The surface this nanobody covers joins a helical patch to a short strand and the loop leading into it, with isoleucines set among charged side chains. It belongs to a uL15/eL18 domain-containing protein of the large ribosomal subunit from Candidatus Pacearchaeota. Every structure and every verdict on binding here comes from computation, not from experiment.

The target sequence: MNKVKIERKLRRKTDPSLVSTIITSKKNPAWIKISHIISGPRRRKIALNLDEISAQCKDGESVLVPGKVLGTGNLDKKLKIVALHFSESAREKLKKSKIEMLHIDEEMKKNPHAKDIKILTERK

The starting nanobody: QVQLVESGGGLVQAGGSLRLSCAASERTLSIYTMGWFRQAPGKEREFVAAIDLILGRTDYADSVKGRFTISRDNNKNTISLQMNSLKPEDTAVYYCAASSWLQPRRRESDYDHWGQGTQVTVSS

A model of the two together, with the target as the first chain:
Amino acid sequence: MNKVKIERKLRRKTDPSLVSTIITSKKNPAWIKISHIISGPRRRKIALNLDEISAQCKDGESVLVPGKVLGTGNLDKKLKIVALHFSESAREKLKKSKIEMLHIDEEMKKNPHAKDIKILTERK
Amino acid sequence: QVQLVESGGGLVQAGGSLRLSCAASERTLSIYTMGWFRQAPGKEREFVAAIDLILGRTDYADSVKGRFTISRDNNKNTISLQMNSLKPEDTAVYYCAASSWLQPRRRESDYDHWGQGTQVTVSS
């Protein structure tokens, strides 16, 4: 999808924060795949609970959910979790467990080459 | 389910060449890196080479650098391993693997999908 088509899709979205994230990520080759996911319909279908994340990860990993993180279950592993949105219950549990939470924008600034990131999109 | 199918194994004289191929059965949002591992009789499975499917970044085990080349064809969901200057020590079953990590990984535990393996035998 070329740059002009992506910009036309963004004009139909109502969330300025999401639009900014999409535009910034599409300008970065290492992040272009994430940009395509969050600009399309799959973004709204990607929602993972803490126990689903825990089942797919190991201690010390950085993981990216290109969608929502929800609060069902527990996460007892030391992770860094990157996402577009964290539910209040997820935020509270992760904060209590001292697990680092980042928005995709924050991670892109700190990690422009997308190194050492694992992408989670499916329930397991 | 993603299935990985290797081909191209066989018997070759030392100093010769082989080209392995691995095809993934479907495109998915869960595969961003593919690679090769090998297991010689009586030894643990070891990393050979990997490539990310986004930028084409590669990583090679020291023992194969300069002799082996990994490449990708995203249109066919296929990677290849060109093996030149083969030595008897390269004799092993070669396994294709796929991962949700955005860049090459060396640990077999970082790979979620595995092929059945293809035998490579290098005679002196």

Numbering runs sequentially along each chain, without an antibody scheme. Edits always refer to the binder, and each round is compared with the baseline, the best design so far.

Problem: The binder's R105, in CDR3, forms a salt bridge with target D116. What does R105I do?

Solution: The modelled interface deteriorates sharply, and the nanobody can no longer be placed reliably. Isoleucine cannot pair with a carboxylate, so the salt bridge is probably an important anchor.

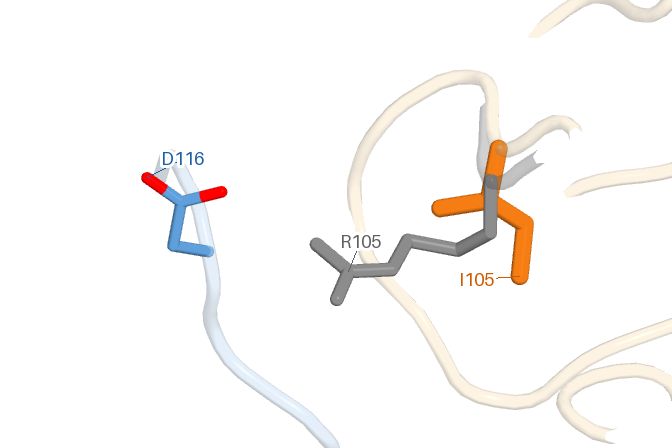
R105I near target D116, with the old side chain in gray, the new one in orange and the target's residues in blue. Each close-up shows one of several predicted models, with close polar atoms joined by dashes; the text counts only contacts that most of the models share.

Problem: In CDR1, L29 rests against target I37, R42 and T121. How does its isomer fare, in L29I?

Solution: The score is essentially level, and the baseline stays. Isoleucine touches the same residues, which suggests that this spot tolerates a change in branching.

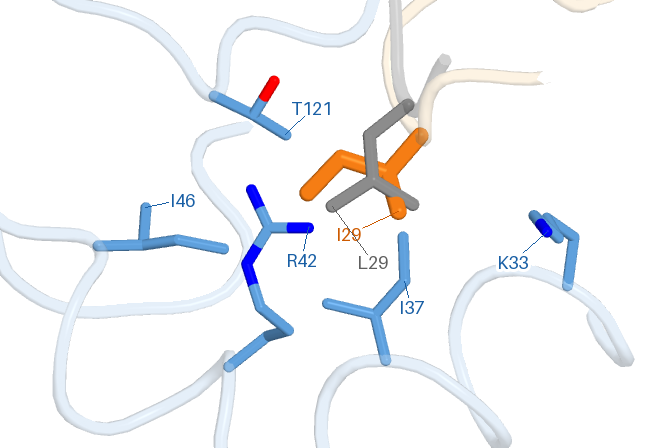
L29I among target K33, I37, R42, I46 and T121.

Problem: L29A/S100T/S109P alters that same leucine and two CDR3 serines. Binder S100 makes a backbone-to-backbone hydrogen bond with target I119, while the backbone of S109 bonds to target K58. What happens?

Solution: The combination is predicted to destabilize the complex severely, leaving no trustworthy pose. Alanine offers less packing surface and proline restricts the backbone, but neither can be singled out.

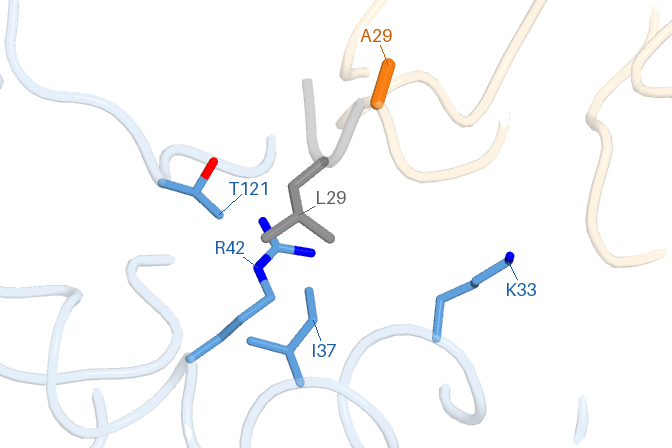
L29A with target K33, I37, R42 and T121.

Problem: The binder's T33, in CDR1, has no consistent contact with the target. Does T33S matter?

Solution: The modelled interface is about unchanged, and the edit is set aside. Serine makes no lasting contact either, so the missing methyl group seems to count for little.

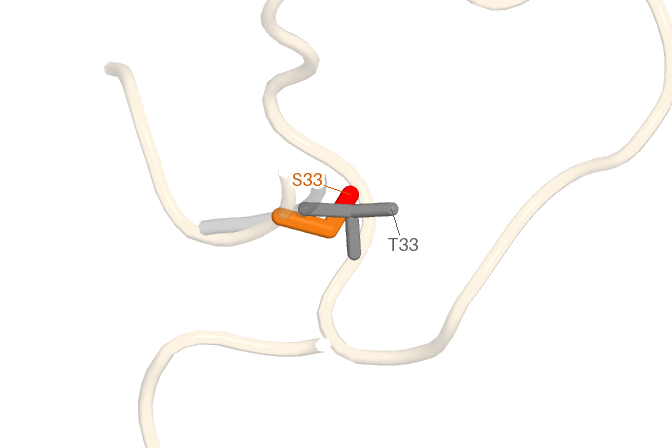
T33S, with no target residue near enough to be drawn.

Problem: Y32F/T33S/D112N repeats that edit with two others. Binder Y32 lies against target K33 and I119, whereas T33 and CDR3's D112 have no regular partner. How does the trio compare?

Solution: It is superior by the score and becomes the baseline. F32 keeps the tyrosine's contacts and adds target I37, while S33 and N112 remain unengaged. A ring without a hydroxyl plausibly suits these isoleucines, although a contribution from the other edits cannot be excluded.

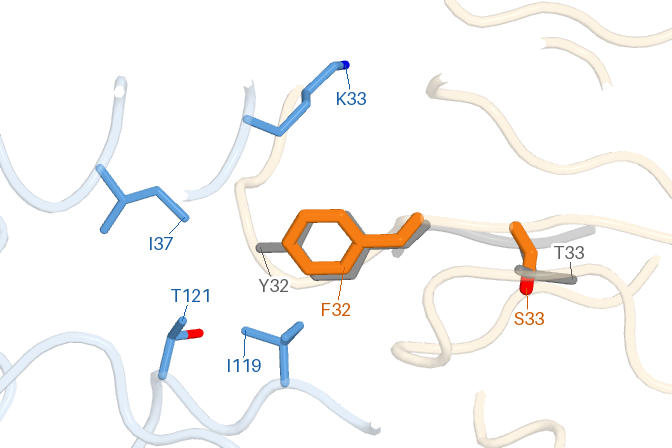
Y32F and T33S, shown with target K33, I37, I119 and T121.

Problem: Binder L29 now touches target I37 and R42. What follows from giving it a charge with L29E?

Solution: Predicted stability hardly moves, so leucine stays. The glutamate lies along target R42 and forms a salt bridge with it, but loses I37. The new ion pair may roughly offset the lost hydrophobic contact.

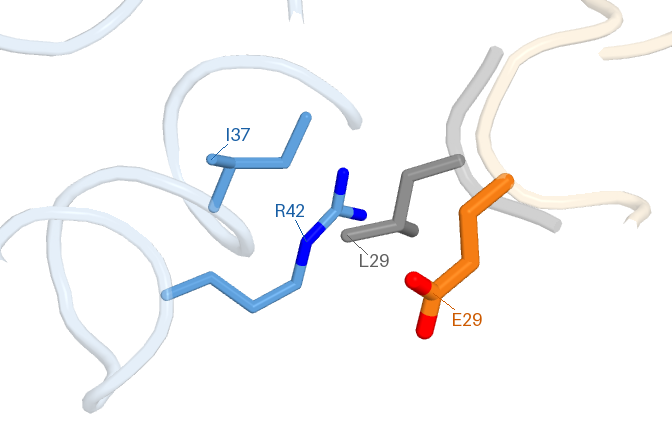
L29E beside target I37 and R42.

Problem: In CDR3, L102 nestles against target I117 and I119, and its backbone hydrogen-bonds to that of I117. What is the effect of L102K?

Solution: The design is far inferior by the score, with no dependable binding position. A likely reason is the cost of pressing a charged amine against nonpolar side chains, away from water.

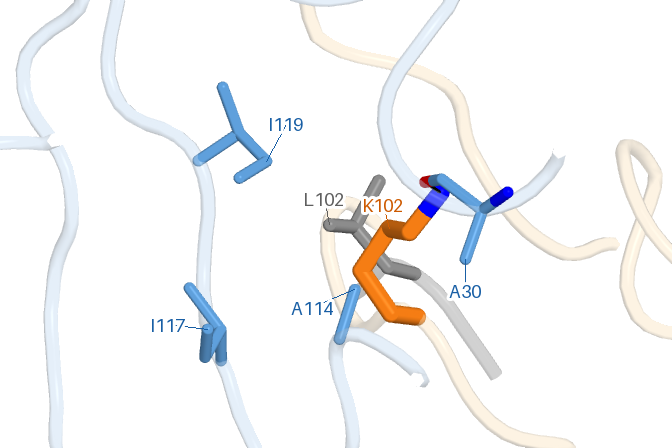
L102K with target A30, A114, I117 and I119.

Problem: T28S/F32L/L55S/S109V spans all three CDRs. Binder T28 grazes target E122, F32 contacts target K33, I37 and I119, L55 covers target P29 and A30, and S109 hydrogen-bonds to target K58. Where does this lead?

Solution: The modelled interface deteriorates so much that the pose is uncertain. Shrinking both F32 and L55 may remove too much hydrophobic surface, though the four edits cannot be separated.

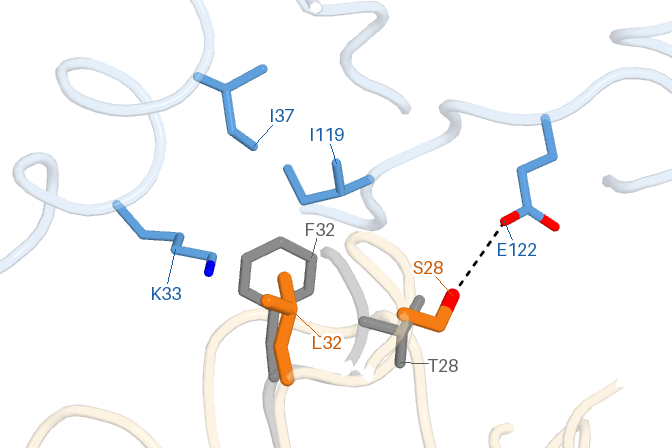
F32L and T28S near target K33, I37, I119 and E122.

Problem: Binder S100 hydrogen-bonds to the backbone of target I119 through both its own backbone and its hydroxyl. What does the much longer side chain of S100R bring?

Solution: The edit is predicted to stabilize the complex and joins the baseline. R100 keeps the backbone pairing, lies along target K118 and reaches a hydrogen bond with target Q56. Those gains apparently outweigh the lost hydroxyl and the nearby positive charge of K118.

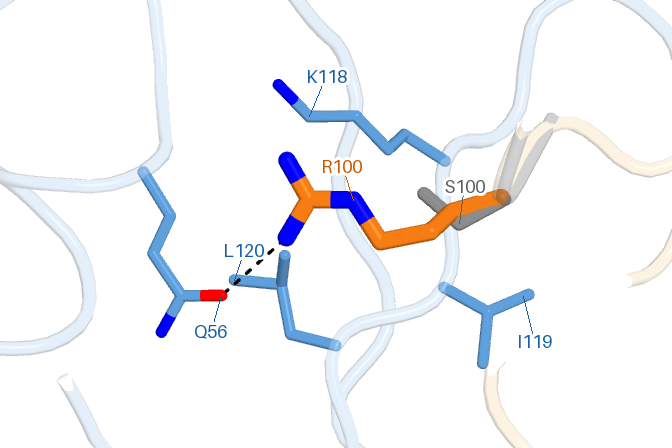
S100R with target Q56, K118, I119 and L120.

Problem: S30P/L55V/R100V/Q103L replaces that arginine and the leucine over target P29 and A30. It also changes S30, which brushes target T121 and E122, and Q103, which leans on target K115 and bonds to the backbone of D116. How does the set perform?

Solution: By the score it is greatly inferior, and no convincing pose emerges. Valine and leucine cannot make the side-chain hydrogen bonds of R100 and Q103, and proline may distort CDR1. Any of these could contribute.

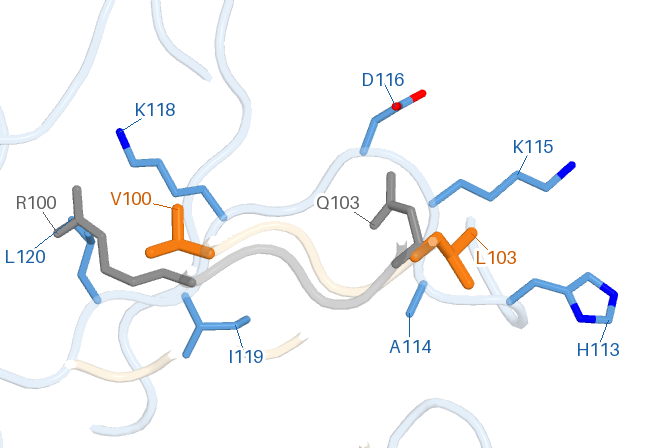
R100V and Q103L along the target stretch from H113 to D116 and from K118 to L120.

Problem: Binder L102 still sits on target I117 and I119. What happens when L102V shortens it by one carbon?

Solution: The modelled interface improves, and V102 is carried forward. It holds the isoleucine contacts and the backbone bond, and touches target A114 as well. Elsewhere, the backbone of binder I31 gains a hydrogen bond to target K33 and binder I54 meets target A30, while the backbone of S109 lets go of target K58. Valine favors strand geometry, and its compactness may let the neighboring loops settle better.

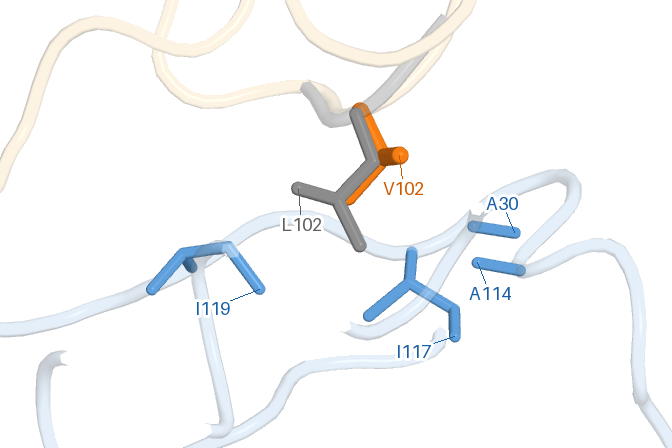
L102V among target A30, A114, I117 and I119.

Problem: S30N/F32L/L55N/R100H changes the lightly engaged S30 along with F32, now on target K33, I34, I37 and I119. It also swaps L55, on target P29 and A30, and R100, which reaches target Q56 and K118. What is the result?

Solution: Heavy destabilization is predicted, without a credible docked arrangement. Plausible causes include the loss of the aromatic ring at 32, a polar amide over a nonpolar patch, and histidine's shorter reach, but none is isolated.

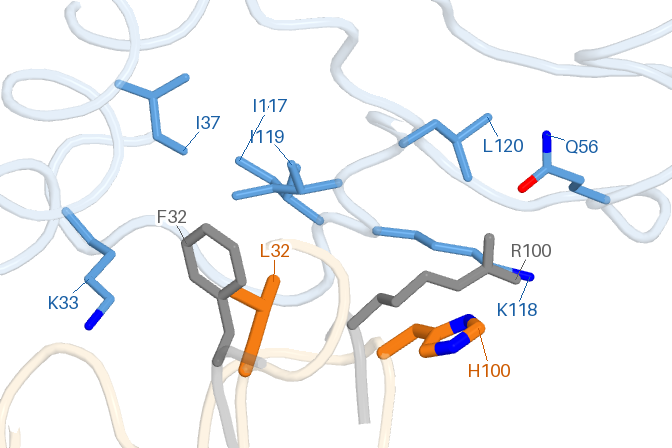
R100H and F32L with target K33, I37, Q56 and I117 through L120.

Problem: L29Y/R100L/Q103R/R105N alters L29, on target I37 and R42, and R100, bonded to target Q56. It also replaces Q103 and R105, which both engage target D116. How does the complex respond?

Solution: The modelled interface deteriorates drastically, and its geometry cannot be trusted. Losing the R105 salt bridge might be enough, given R105I, although the other edits may add to the damage.

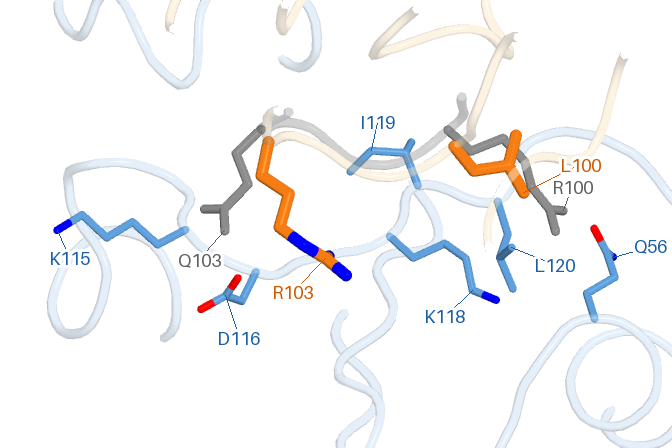
R100L and Q103R near target Q56, K115, D116 and K118 through L120.

Problem: In S30E/I54T/Q103Y/S109L, the outgoing S30 skims target T121 and E122, and CDR2's I54 contacts target A30 and K33. Binder Q103 touches target K115 and hydrogen-bonds to D116, and S109 hydrogen-bonds to target K58. What do these swaps yield?

Solution: This design is superior by the score, and all four edits enter the baseline. T54 keeps the isoleucine's partners, and Y103 rests on target K115 without the bonds to D116. E30 only grazes target T121, as L109 does K58. An aromatic ring can lie well along a lysine, but the contacts do not really explain the gain.

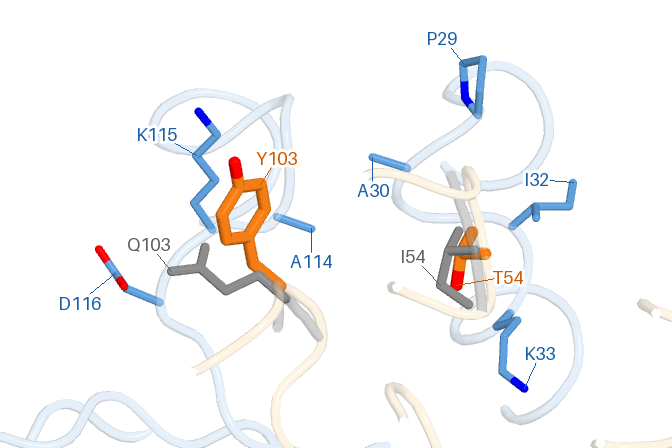
I54T and Q103Y with target P29, A30, I32, K33, A114, K115 and D116.

Problem: The ring of binder F32 spans target K33, I37 and I119. What does F32A do on its own?

Solution: It is predicted to destabilize the complex, so phenylalanine stays. Alanine retains only target K33. Binder T54 also loses target A30, while the backbone of L29 gains a bond to K33. The ring's reach to the isoleucines is probably what is missed.

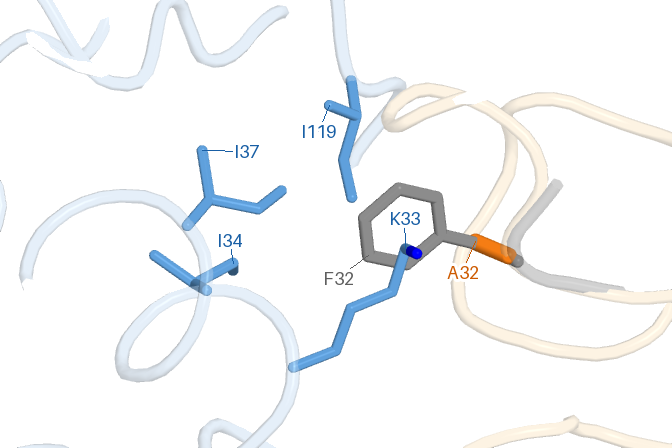
F32A facing target K33, I34, I37 and I119.

Problem: L29A/E30K/W101Y/L109Q changes L29, now on target R42 and T121, and CDR3's W101, which spreads over target E61, D116, I117 and K118. Binder E30 and L109 are only at the fringe of target T121 and K58. How does this compare?

Solution: The modelled interface deteriorates, and the baseline holds. A29 touches only target I37, K30 forms a salt bridge with target E122, and Q109 stays marginal. Y101 hydrogen-bonds to target E61 and keeps the tryptophan's other partners. The new polar contacts may not repay the smaller surfaces at 29 and 101.

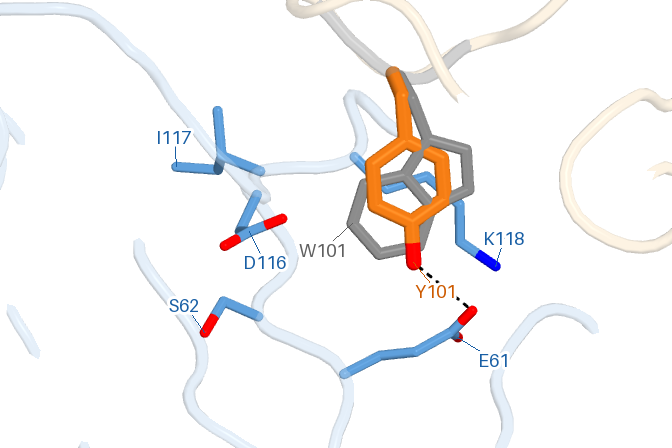
W101Y with target E61, S62, D116, I117 and K118.

Problem: F32Y/R100S/V102L restores three starting residues. Binder F32 covers target K33, I37 and I119, R100 reaches target Q56 and K118, and V102 sits on target A114, I117 and I119. What does the reversal do?

Solution: It is inferior by the score and is dropped. Y32 misses target I37, S100 keeps only the backbone pairing with I119, and binder I31 loses its bond to target K33. L102 touches the same residues as valine, so contact with A114 alone is unlikely to explain valine's earlier advantage.

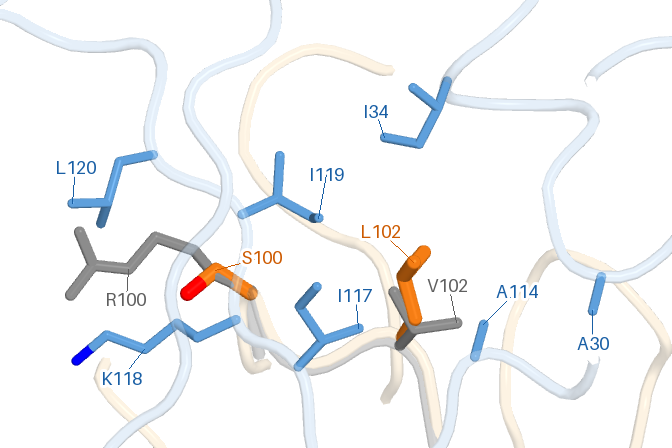
V102L and R100S with target A30, I34, A114 and I117 through L120.

The best design overall carries S30E/Y32F/T33S/I54T/S100R/L102V/Q103Y/S109L/D112N. It is far superior to the start by the score, and its interface is predicted with confidence.

Its sequence: QVQLVESGGGLVQAGGSLRLSCAASERTLEIFSMGWFRQAPGKEREFVAAIDLTLGRTDYADSVKGRFTISRDNNKNTISLQMNSLKPEDTAVYYCAASRWVYPRRRELDYNHWGQGTQVTVSS

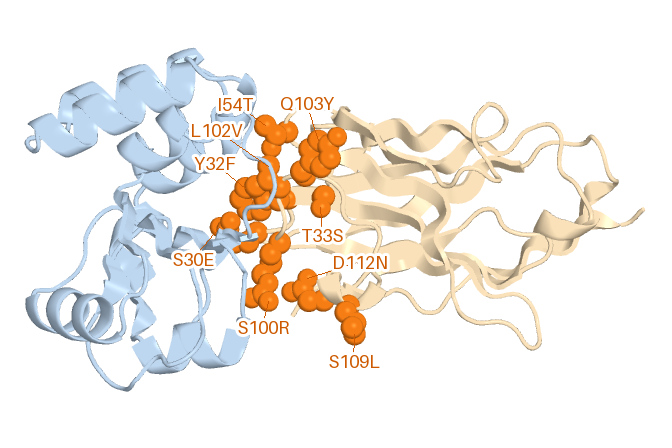
The final complex, with the target in pale blue, the binder in pale orange and the side chains that differ from the start as orange spheres.

For this target, the predictions favor a CDR3 that pairs its backbone with target I117 and I119 through binder positions 102 and 100. They favor arginine at 100 to reach target Q56, a compact hydrophobic valine at 102, and arginine at 105 to meet target D116. Tryptophan at 101 and tyrosine at 103 flank the valine in the best design, though neither is tested alone.

On the helical side, the models prefer phenylalanine at binder position 32, over target K33, I37 and I119. Binder L55 remains on target P29 and A30, having been changed only within unsuccessful combinations. Binder position 29 accepts leucine, isoleucine or glutamate about equally. The clearest things to avoid, according to the predictions, are lysine at 102, a side chain as small as alanine at 32, and trading the charge at 105 for a nonpolar group.